# Tuning a minibinder against a Hymenobacter STAS/SEC14 protein

The target was a STAS/SEC14 domain-containing protein from Hymenobacter.

Target sequence: MTSAADTLNVYFHNSLCTILYCSGGYVRLDWTDADATAADLGGIYEHTLAALKRHRTTKLLTNHTLRQPMAPEVQQWLAHEWIPRAIREAGYSQCAILESQKEAGRAAAHAVGDAVFGFFSFKYFNTSAEAHAWLVSQDSGTLIPKH

Starting binder sequence: GFSFKKVAKKLRKRYKKMLKDEVGIDYSDPKLANMASIGWNIYLGKIEQAYEQQVDEDMSDEEKEELVLEIFEILYKEVKKPMKKRLKKYKAKQ

In silico complex, binder last:
């Protein structure tokens, strides 16, 4: 759930998505139900990465309740390119997903989760409160010990 | 001179061989090859992040290459288990 304090921390907003920094130390994406081109999505994910860096956080909440189902090529691009890049550049470690109201949207998000299973921490929630509690409970990514 | 990208390319070949030999990834299966490629992209991201946090401008090229290799070896232990789990899940669906 977006609070009044969270709305003061809007990083980016357009017809597709609002990007916020939330109390509890995570970036939040609130997707609308608008259709997006690949270029639009690329831009949103660039802003998301910038927000992770700016706020020095490894944690993302993405609200898919209204989001149109991700096309298969978007699913593949996230798993193959954006997620690895976000790990490298921002230490991206945890993603909480608020489930889509649409079965196809849920299936699309789960396909991405399956593709990165075991490599990246993610979890699905029906409520913002549960997602928030989980993200707050997570430790930041661990540095590799120097020997 | 040192290039992280060139060292990473050599290490990707080693990664593929280790997954074939130690996990049993059959690269002739396009779905398994794709699974290994996604794993590499995530693994490389972690290697590069750790390298950038640890590298010292006073290091020689040889010391930089050794650092990348050490990180690779440490992190491979954390990649092997997920790859085995993914392979098991894939085989159960065949």
């Amino acid at each position: 759930m977006t609070s009044a304090a969270d709305t003061l921390n809007v990083y980016f907003h357009n017809s597709l998505c609002t990007i916020l920094y939330c109390s509890g130390g995570y970036v939040r994406l609130d997707w609308t139900d608008a259709d997006a081109t690949a270029a639009d999505l690329g831009g949103i994910y660039e802003h998301t990465l910038a927000a992770l860096k700016r706020h020095r956080t490894t944690k993302l909440l993405t609200n898919h309740t209204l989001r149109q189902p991700m096309a298969p090529e978007v699913q593949q691009w996230l798993a193959h390119e954006w997620i690895p890049r976000a790990i490298r550049e921002a230490g991206y470690s945890q993603c909480a997903i608020l489930e889509s109201q649409k079965e196809a949207g849920r299936a699309a998000a789960h396909a991405v989760g399956d593709a990165v299973f075991g490599f990246f921490s993610f979890k699905y929630f029906n409520t913002s409160a549960e997602a928030h509690a989980w993200l707050v409970s997570q430790d930041s990514g661990t540095l590799i010990p120097k020997h | 001179g040192f290039s992280f990208k060139k060292v990473a390319k050599k290490l990707r070949k080693r990664y593929k061989k280790m997954l074939k030999d130690e996990v049993g990834i059959d690269y002739s299966d396009p779905k398994l090859a794709n699974m290994a490629s996604i794993g590499w992209n995530i693994y490389l991201g972690k290697i590069e992040q750790a390298y950038e946090q640890q590298v010292d401008e006073d290091m020689s090229d040889e010391e930089k290459e050794e650092l990348v290799l050490e990180i690779f070896e440490i992190l491979y232990k954390e990649v092997k288990k997920p790859m085995k789990k993914r392979l098991k899940k894939y085989k159960a669906k065949q």

All structures and binding effects described here were computed, not measured.

## Trial 1: Gln49Thr

The Gln49Thr variant was compared with the starting design, the first baseline, and its predicted binding was worse. Gln49, on the binder's second helix, had lightly brushed target residues Ile87, Arg88, Ala90 and Gly91. With threonine, the binder could not be placed reliably on the target. A shorter side chain that branches near the backbone may reach this patch poorly and suit the helix less well.

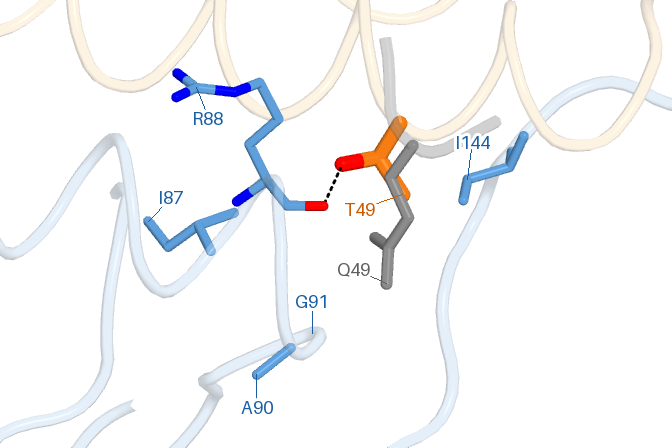
Gln49Thr, with the old side chain in gray, the new one in orange, and target residues Ile87, Arg88, Ala90, Gly91 and Ile144 in blue. Each close-up shows one of several predicted models, with close polar atoms joined by dashes; the discussion ignores those that don't recur across predictions.

## Trial 2: Asn34Thr

The Asn34Thr variant was predicted to bind worse than the baseline. Asn34, also on the second helix, had formed hydrogen bonds with the target's Gln76 and His80. The variant's bound structure was uncertain, but a threonine hydroxyl probably could not bridge those partners as the asparagine amide did.

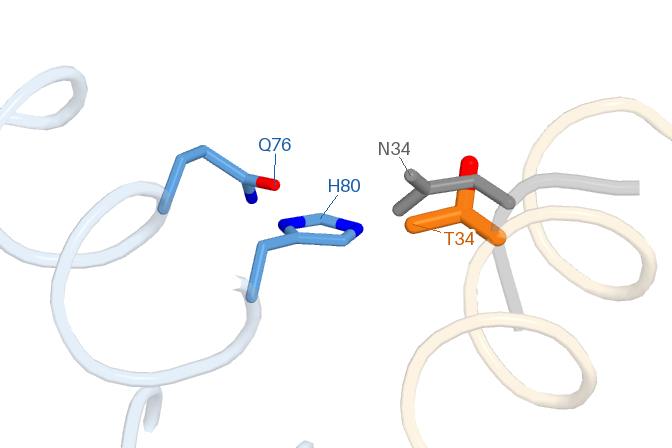
Asn34Thr beside target residues Gln76 and His80.

## Trial 3: Gly45Asp

Against the baseline, the Gly45Asp variant ranked far lower for predicted binding. Gly45 sat where the binder's second helix grazed the target's Pro84, Ile87 and Arg88. No dependable complex emerged with aspartate. Glycine likely allowed a close approach, whereas aspartate would push bulk and charge toward the nonpolar proline and isoleucine.

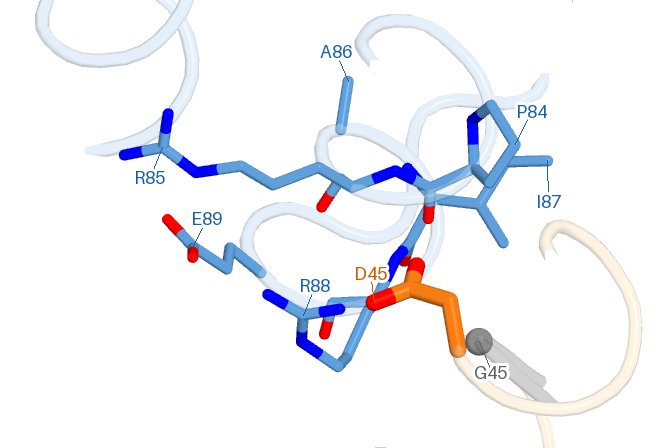
Gly45Asp laid onto the baseline's pose, near target residues including Pro84, Ile87 and Arg88.

## Trial 4: Ile38Val

Once Ile38Val was introduced, the modelled interaction stayed about as strong, and the baseline was kept. On the second helix, Ile38 had rested against the target's Ala79, His80 and Ala115. Valine, one carbon smaller, held on to Ala79 and His80 but lost Ala115, suggesting that this last contact contributed little.

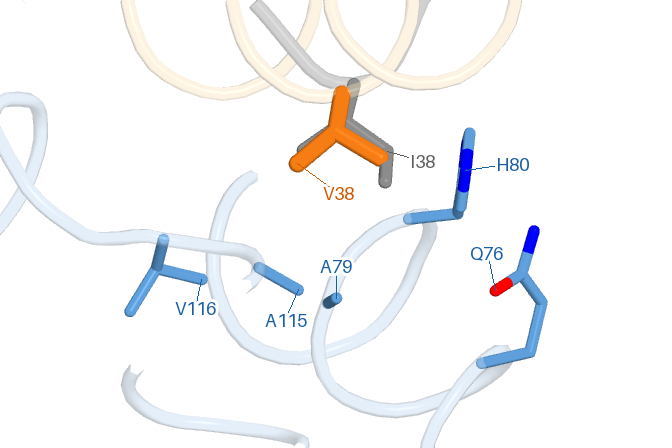
Ile38Val among target residues including Ala79, His80 and Ala115.

## Trial 5: Ile42Gly

The Ile42Gly variant was assessed against the baseline, and its computed binding came out worse. Ile42 had nestled into a hydrophobic patch formed by the target's Ile87, Val116 and Phe119. The variant had no clear binding position. Removing the side chain presumably left that patch uncovered and may also have loosened the binder's second helix.

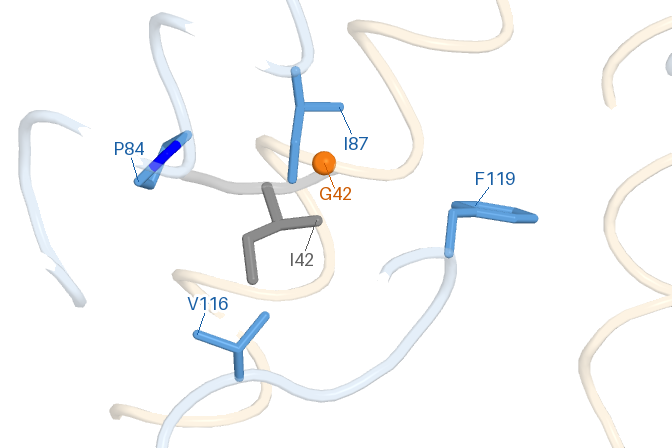
Ile42Gly with target residues Pro84, Ile87, Val116 and Phe119.

## Trial 6: Gly39Glu

The Gly39Glu variant was expected to bind far worse than the baseline. Gly39, another glycine on the second helix, had made glancing contact with the target's Phe119. Glutamate's contacts could not be established, but a long, charged side chain plausibly crowded the space that this aromatic ring needed.

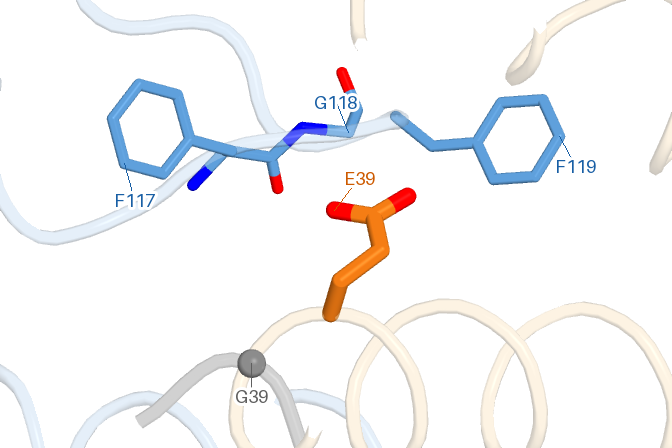
Gly39Glu next to target residues Phe117, Gly118 and Phe119.

## Trial 7: Lys85Arg

Compared with the baseline, the Lys85Arg variant ranked about equally for predicted binding and was not carried forward. Lys85, on the binder's third helix, had lain against the target's Phe117, and arginine did the same. Both have long, positively charged side chains, and either seemed able to cover the ring.

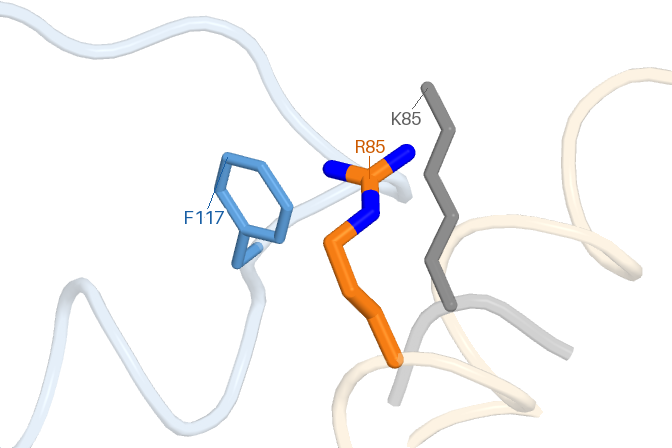
Lys85Arg alongside the target's Phe117.

## Trial 8: Ile38Leu

With Ile38Leu in place, the predicted interaction weakened. The baseline's Ile38 had fitted against the target's Ala79, His80 and Ala115, while leucine gave no trustworthy arrangement. Since valine had been tolerated, shape may matter more here than size: isoleucine and valine both branch at the first side-chain carbon, and leucine branches one carbon farther out.

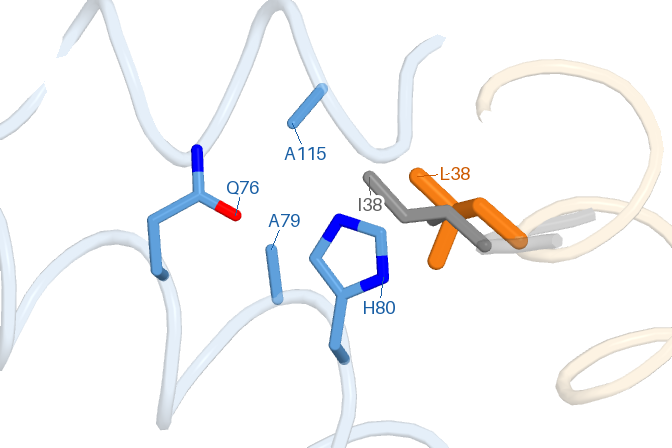
Ile38Leu with target residues Gln76, Ala79, His80 and Ala115.

## Trial 9: Lys46Trp

The Lys46Trp variant was weighed against the baseline, and its modelled binding was poorer. From the second helix, Lys46 had leaned on the target's Ile87 and donated a hydrogen bond to the backbone of target Phe119. The variant's placement was doubtful. A rigid, bulky tryptophan probably could not replace a flexible carbon chain ending in a polar tip.

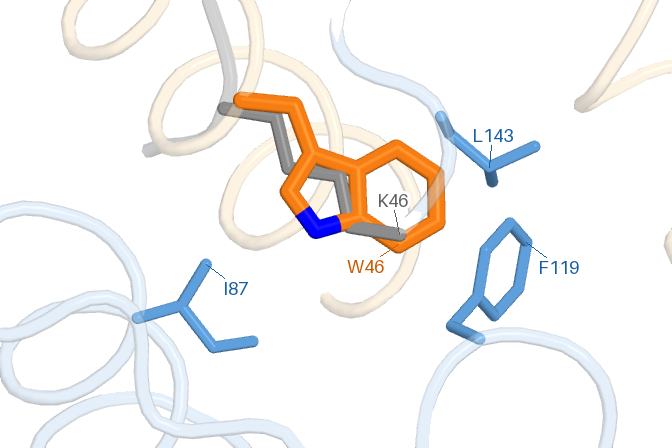
Lys46Trp near target residues Ile87, Phe119 and Leu143.

## Trial 10: Gly45Glu

The Gly45Glu variant was predicted to bind far worse than the baseline. Gly45's light contact with the target's Pro84, Ile87 and Arg88 again gave way to an uncertain complex. Glutamate's extra reach over aspartate offered no rescue, consistent with a site that has little room for either acidic side chain.

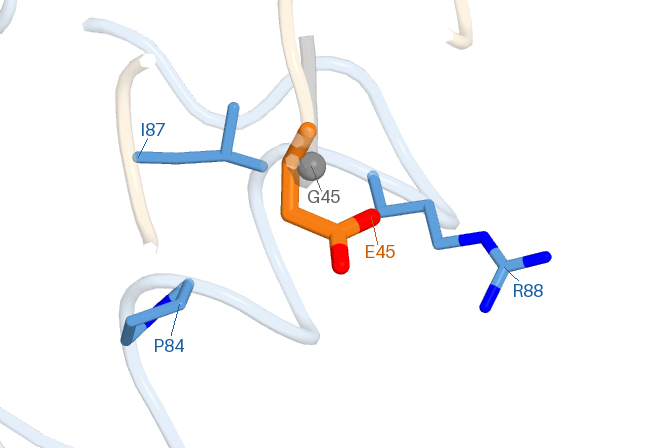
Gly45Glu facing target residues Pro84, Ile87 and Arg88.

## Trial 11: Gln54Leu

Set against the baseline, still the starting design, the Gln54Leu variant ranked lower for computed binding. Gln54, on the second helix, had only skimmed the target's Ile144 and Pro145, and leucine yielded no reliable bound structure. Such faint contacts do not explain the loss, though a polar group may suit the backbone of this target loop better.

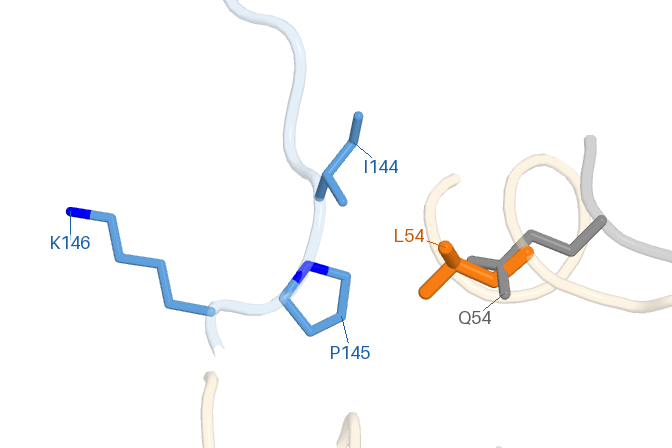
Gln54Leu beside target residues Ile144, Pro145 and Lys146.

## Trial 12: Gln49His

Once Gln49His was introduced, the predicted interaction strengthened greatly, and this variant became the baseline. Where glutamine had made only marginal contact, His49 pressed against the target's Arg88 and Gly91 and formed a hydrogen bond to the Arg88 backbone. Its ring probably helped by offering a flat surface and a polar nitrogen together.

Elsewhere, binder Gln54 gained a hydrogen bond to the backbone of target Pro145, while binder Glu48 lost its salt bridge with target Arg88. The gains apparently outweighed that lost charge pair.

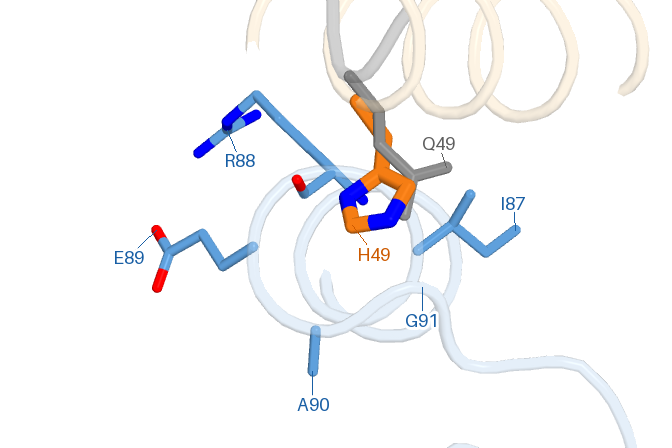
Gln49His with target residues Ile87, Arg88, Glu89, Ala90 and Gly91.

## Trial 13: Met59Asn

The Met59Asn variant was compared with the new baseline, and its predicted binding was roughly equivalent, so methionine stayed. Met59, in a binder loop, had just reached the target's His147, and asparagine made no consistent contact with the target. That peripheral touch seemed to matter little.

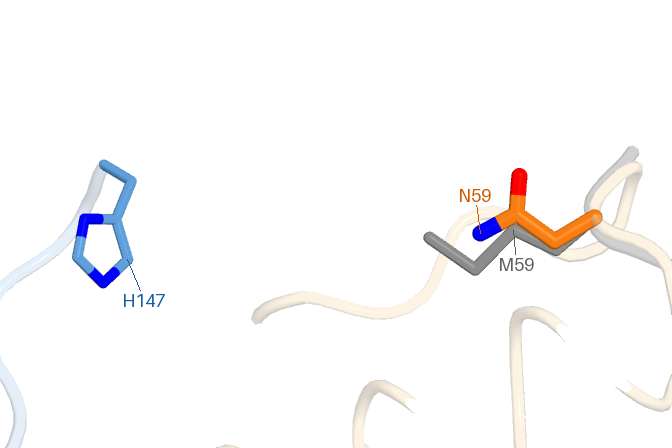
Met59Asn and the target's His147.

## Trial 14: Gly45Glu with His49 present

The Gly45Glu variant of the His49 baseline was predicted to bind far worse than that baseline. This time the new contacts could be read: Glu45 pressed on the target's Pro84, Ile87 and Arg88, which glycine had merely grazed. Binder Tyr15 also met target Phe119, binder Glu48 regained its salt bridge to target Arg88, and binder Gln54 formed a hydrogen bond to the backbone of target Leu143.

In exchange, binder Ile38 and Ala50 lost contact with target Ala79 and Ile144, respectively, and binder Asn41 lost a hydrogen bond to target His80. Making room for glutamate appeared to shift the second helix out of its preferred seat, a cost that the added contacts did not repay.

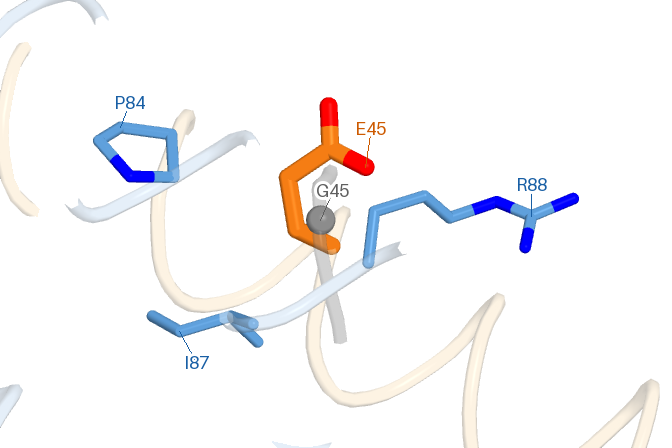
Gly45Glu in the His49 design, with target residues Pro84, Ile87 and Arg88.

## Trial 15: Pro82Val

Relative to the baseline, the Pro82Val variant ranked higher for predicted binding and was kept. Pro82, on the third helix, had sat against the target's Gly118. Valine preserved that contact and also reached target Phe119, although binder Arg86 stopped resting against target Ala115 and Phe117. The gain may reflect better hydrophobic coverage of Phe119, relief of the strain that proline puts on a helix, or both.

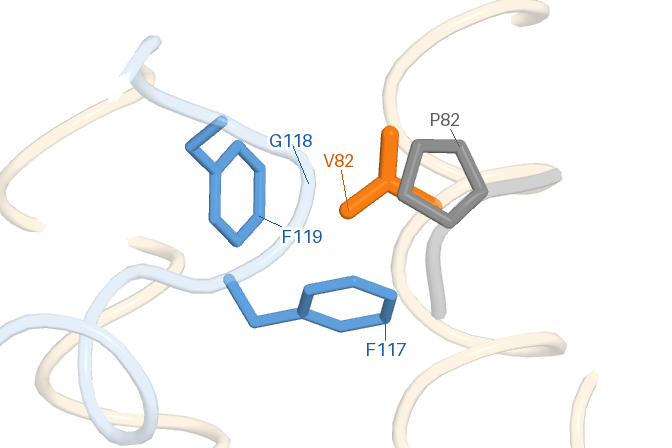
Pro82Val beside target residues Phe117, Gly118 and Phe119.

## The final design

The best design carried Gln49His and Pro82Val. Its predicted binding was far better than that of the start, and its interface was modelled with confidence.

Final binder sequence: GFSFKKVAKKLRKRYKKMLKDEVGIDYSDPKLANMASIGWNIYLGKIEHAYEQQVDEDMSDEEKEELVLEIFEILYKEVKKVMKKRLKKYKAKQ

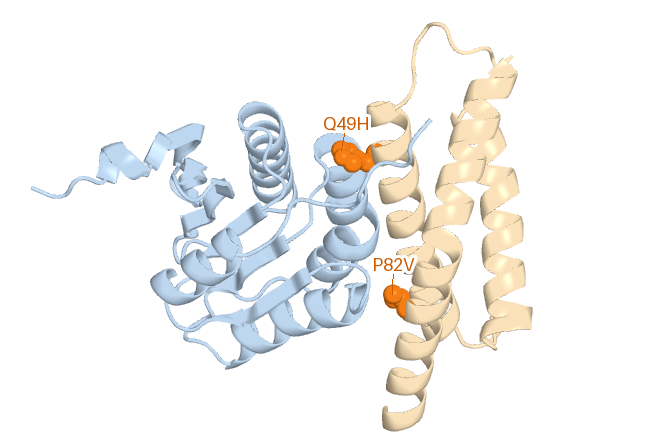
The whole final complex, with the target in pale blue, the binder in pale orange, and the side chains introduced by Gln49His and Pro82Val as orange spheres.

## What this target wants from a binder

The predictions favored a hydrophobic cluster around the target's Phe119, supplied by binder Ile42, Val79, Val82 and Met83. At binder position 38, they preferred isoleucine or valine to leucine against the target's Ala79 and His80.

Around that cluster, they favored hydrogen bonds, many of them to the target's backbone. Binder Asn34 engaged target Gln76 and His80, while binder Asn41, Lys46, His49 and Gln54 reached the backbones of target His80, Phe119, Arg88 and Pro145, respectively. Binder Arg86 did likewise with target Asp114, Ala115 and Phe117. Histidine at position 49 brought the largest predicted gain. Binder positions 41, 79, 83 and 86 were never varied, so their roles rest on modelled contacts alone.

Above all, the predictions favored keeping the binder's Gly39 and Gly45, where acidic replacements caused the largest losses, although small neutral ones went untested. They also argued against threonine at binder positions 34 and 49, glycine at 42, tryptophan at 46 and leucine at 54. The binder's edges looked more forgiving, accepting asparagine at 59 or arginine at 85 with little change in predicted binding.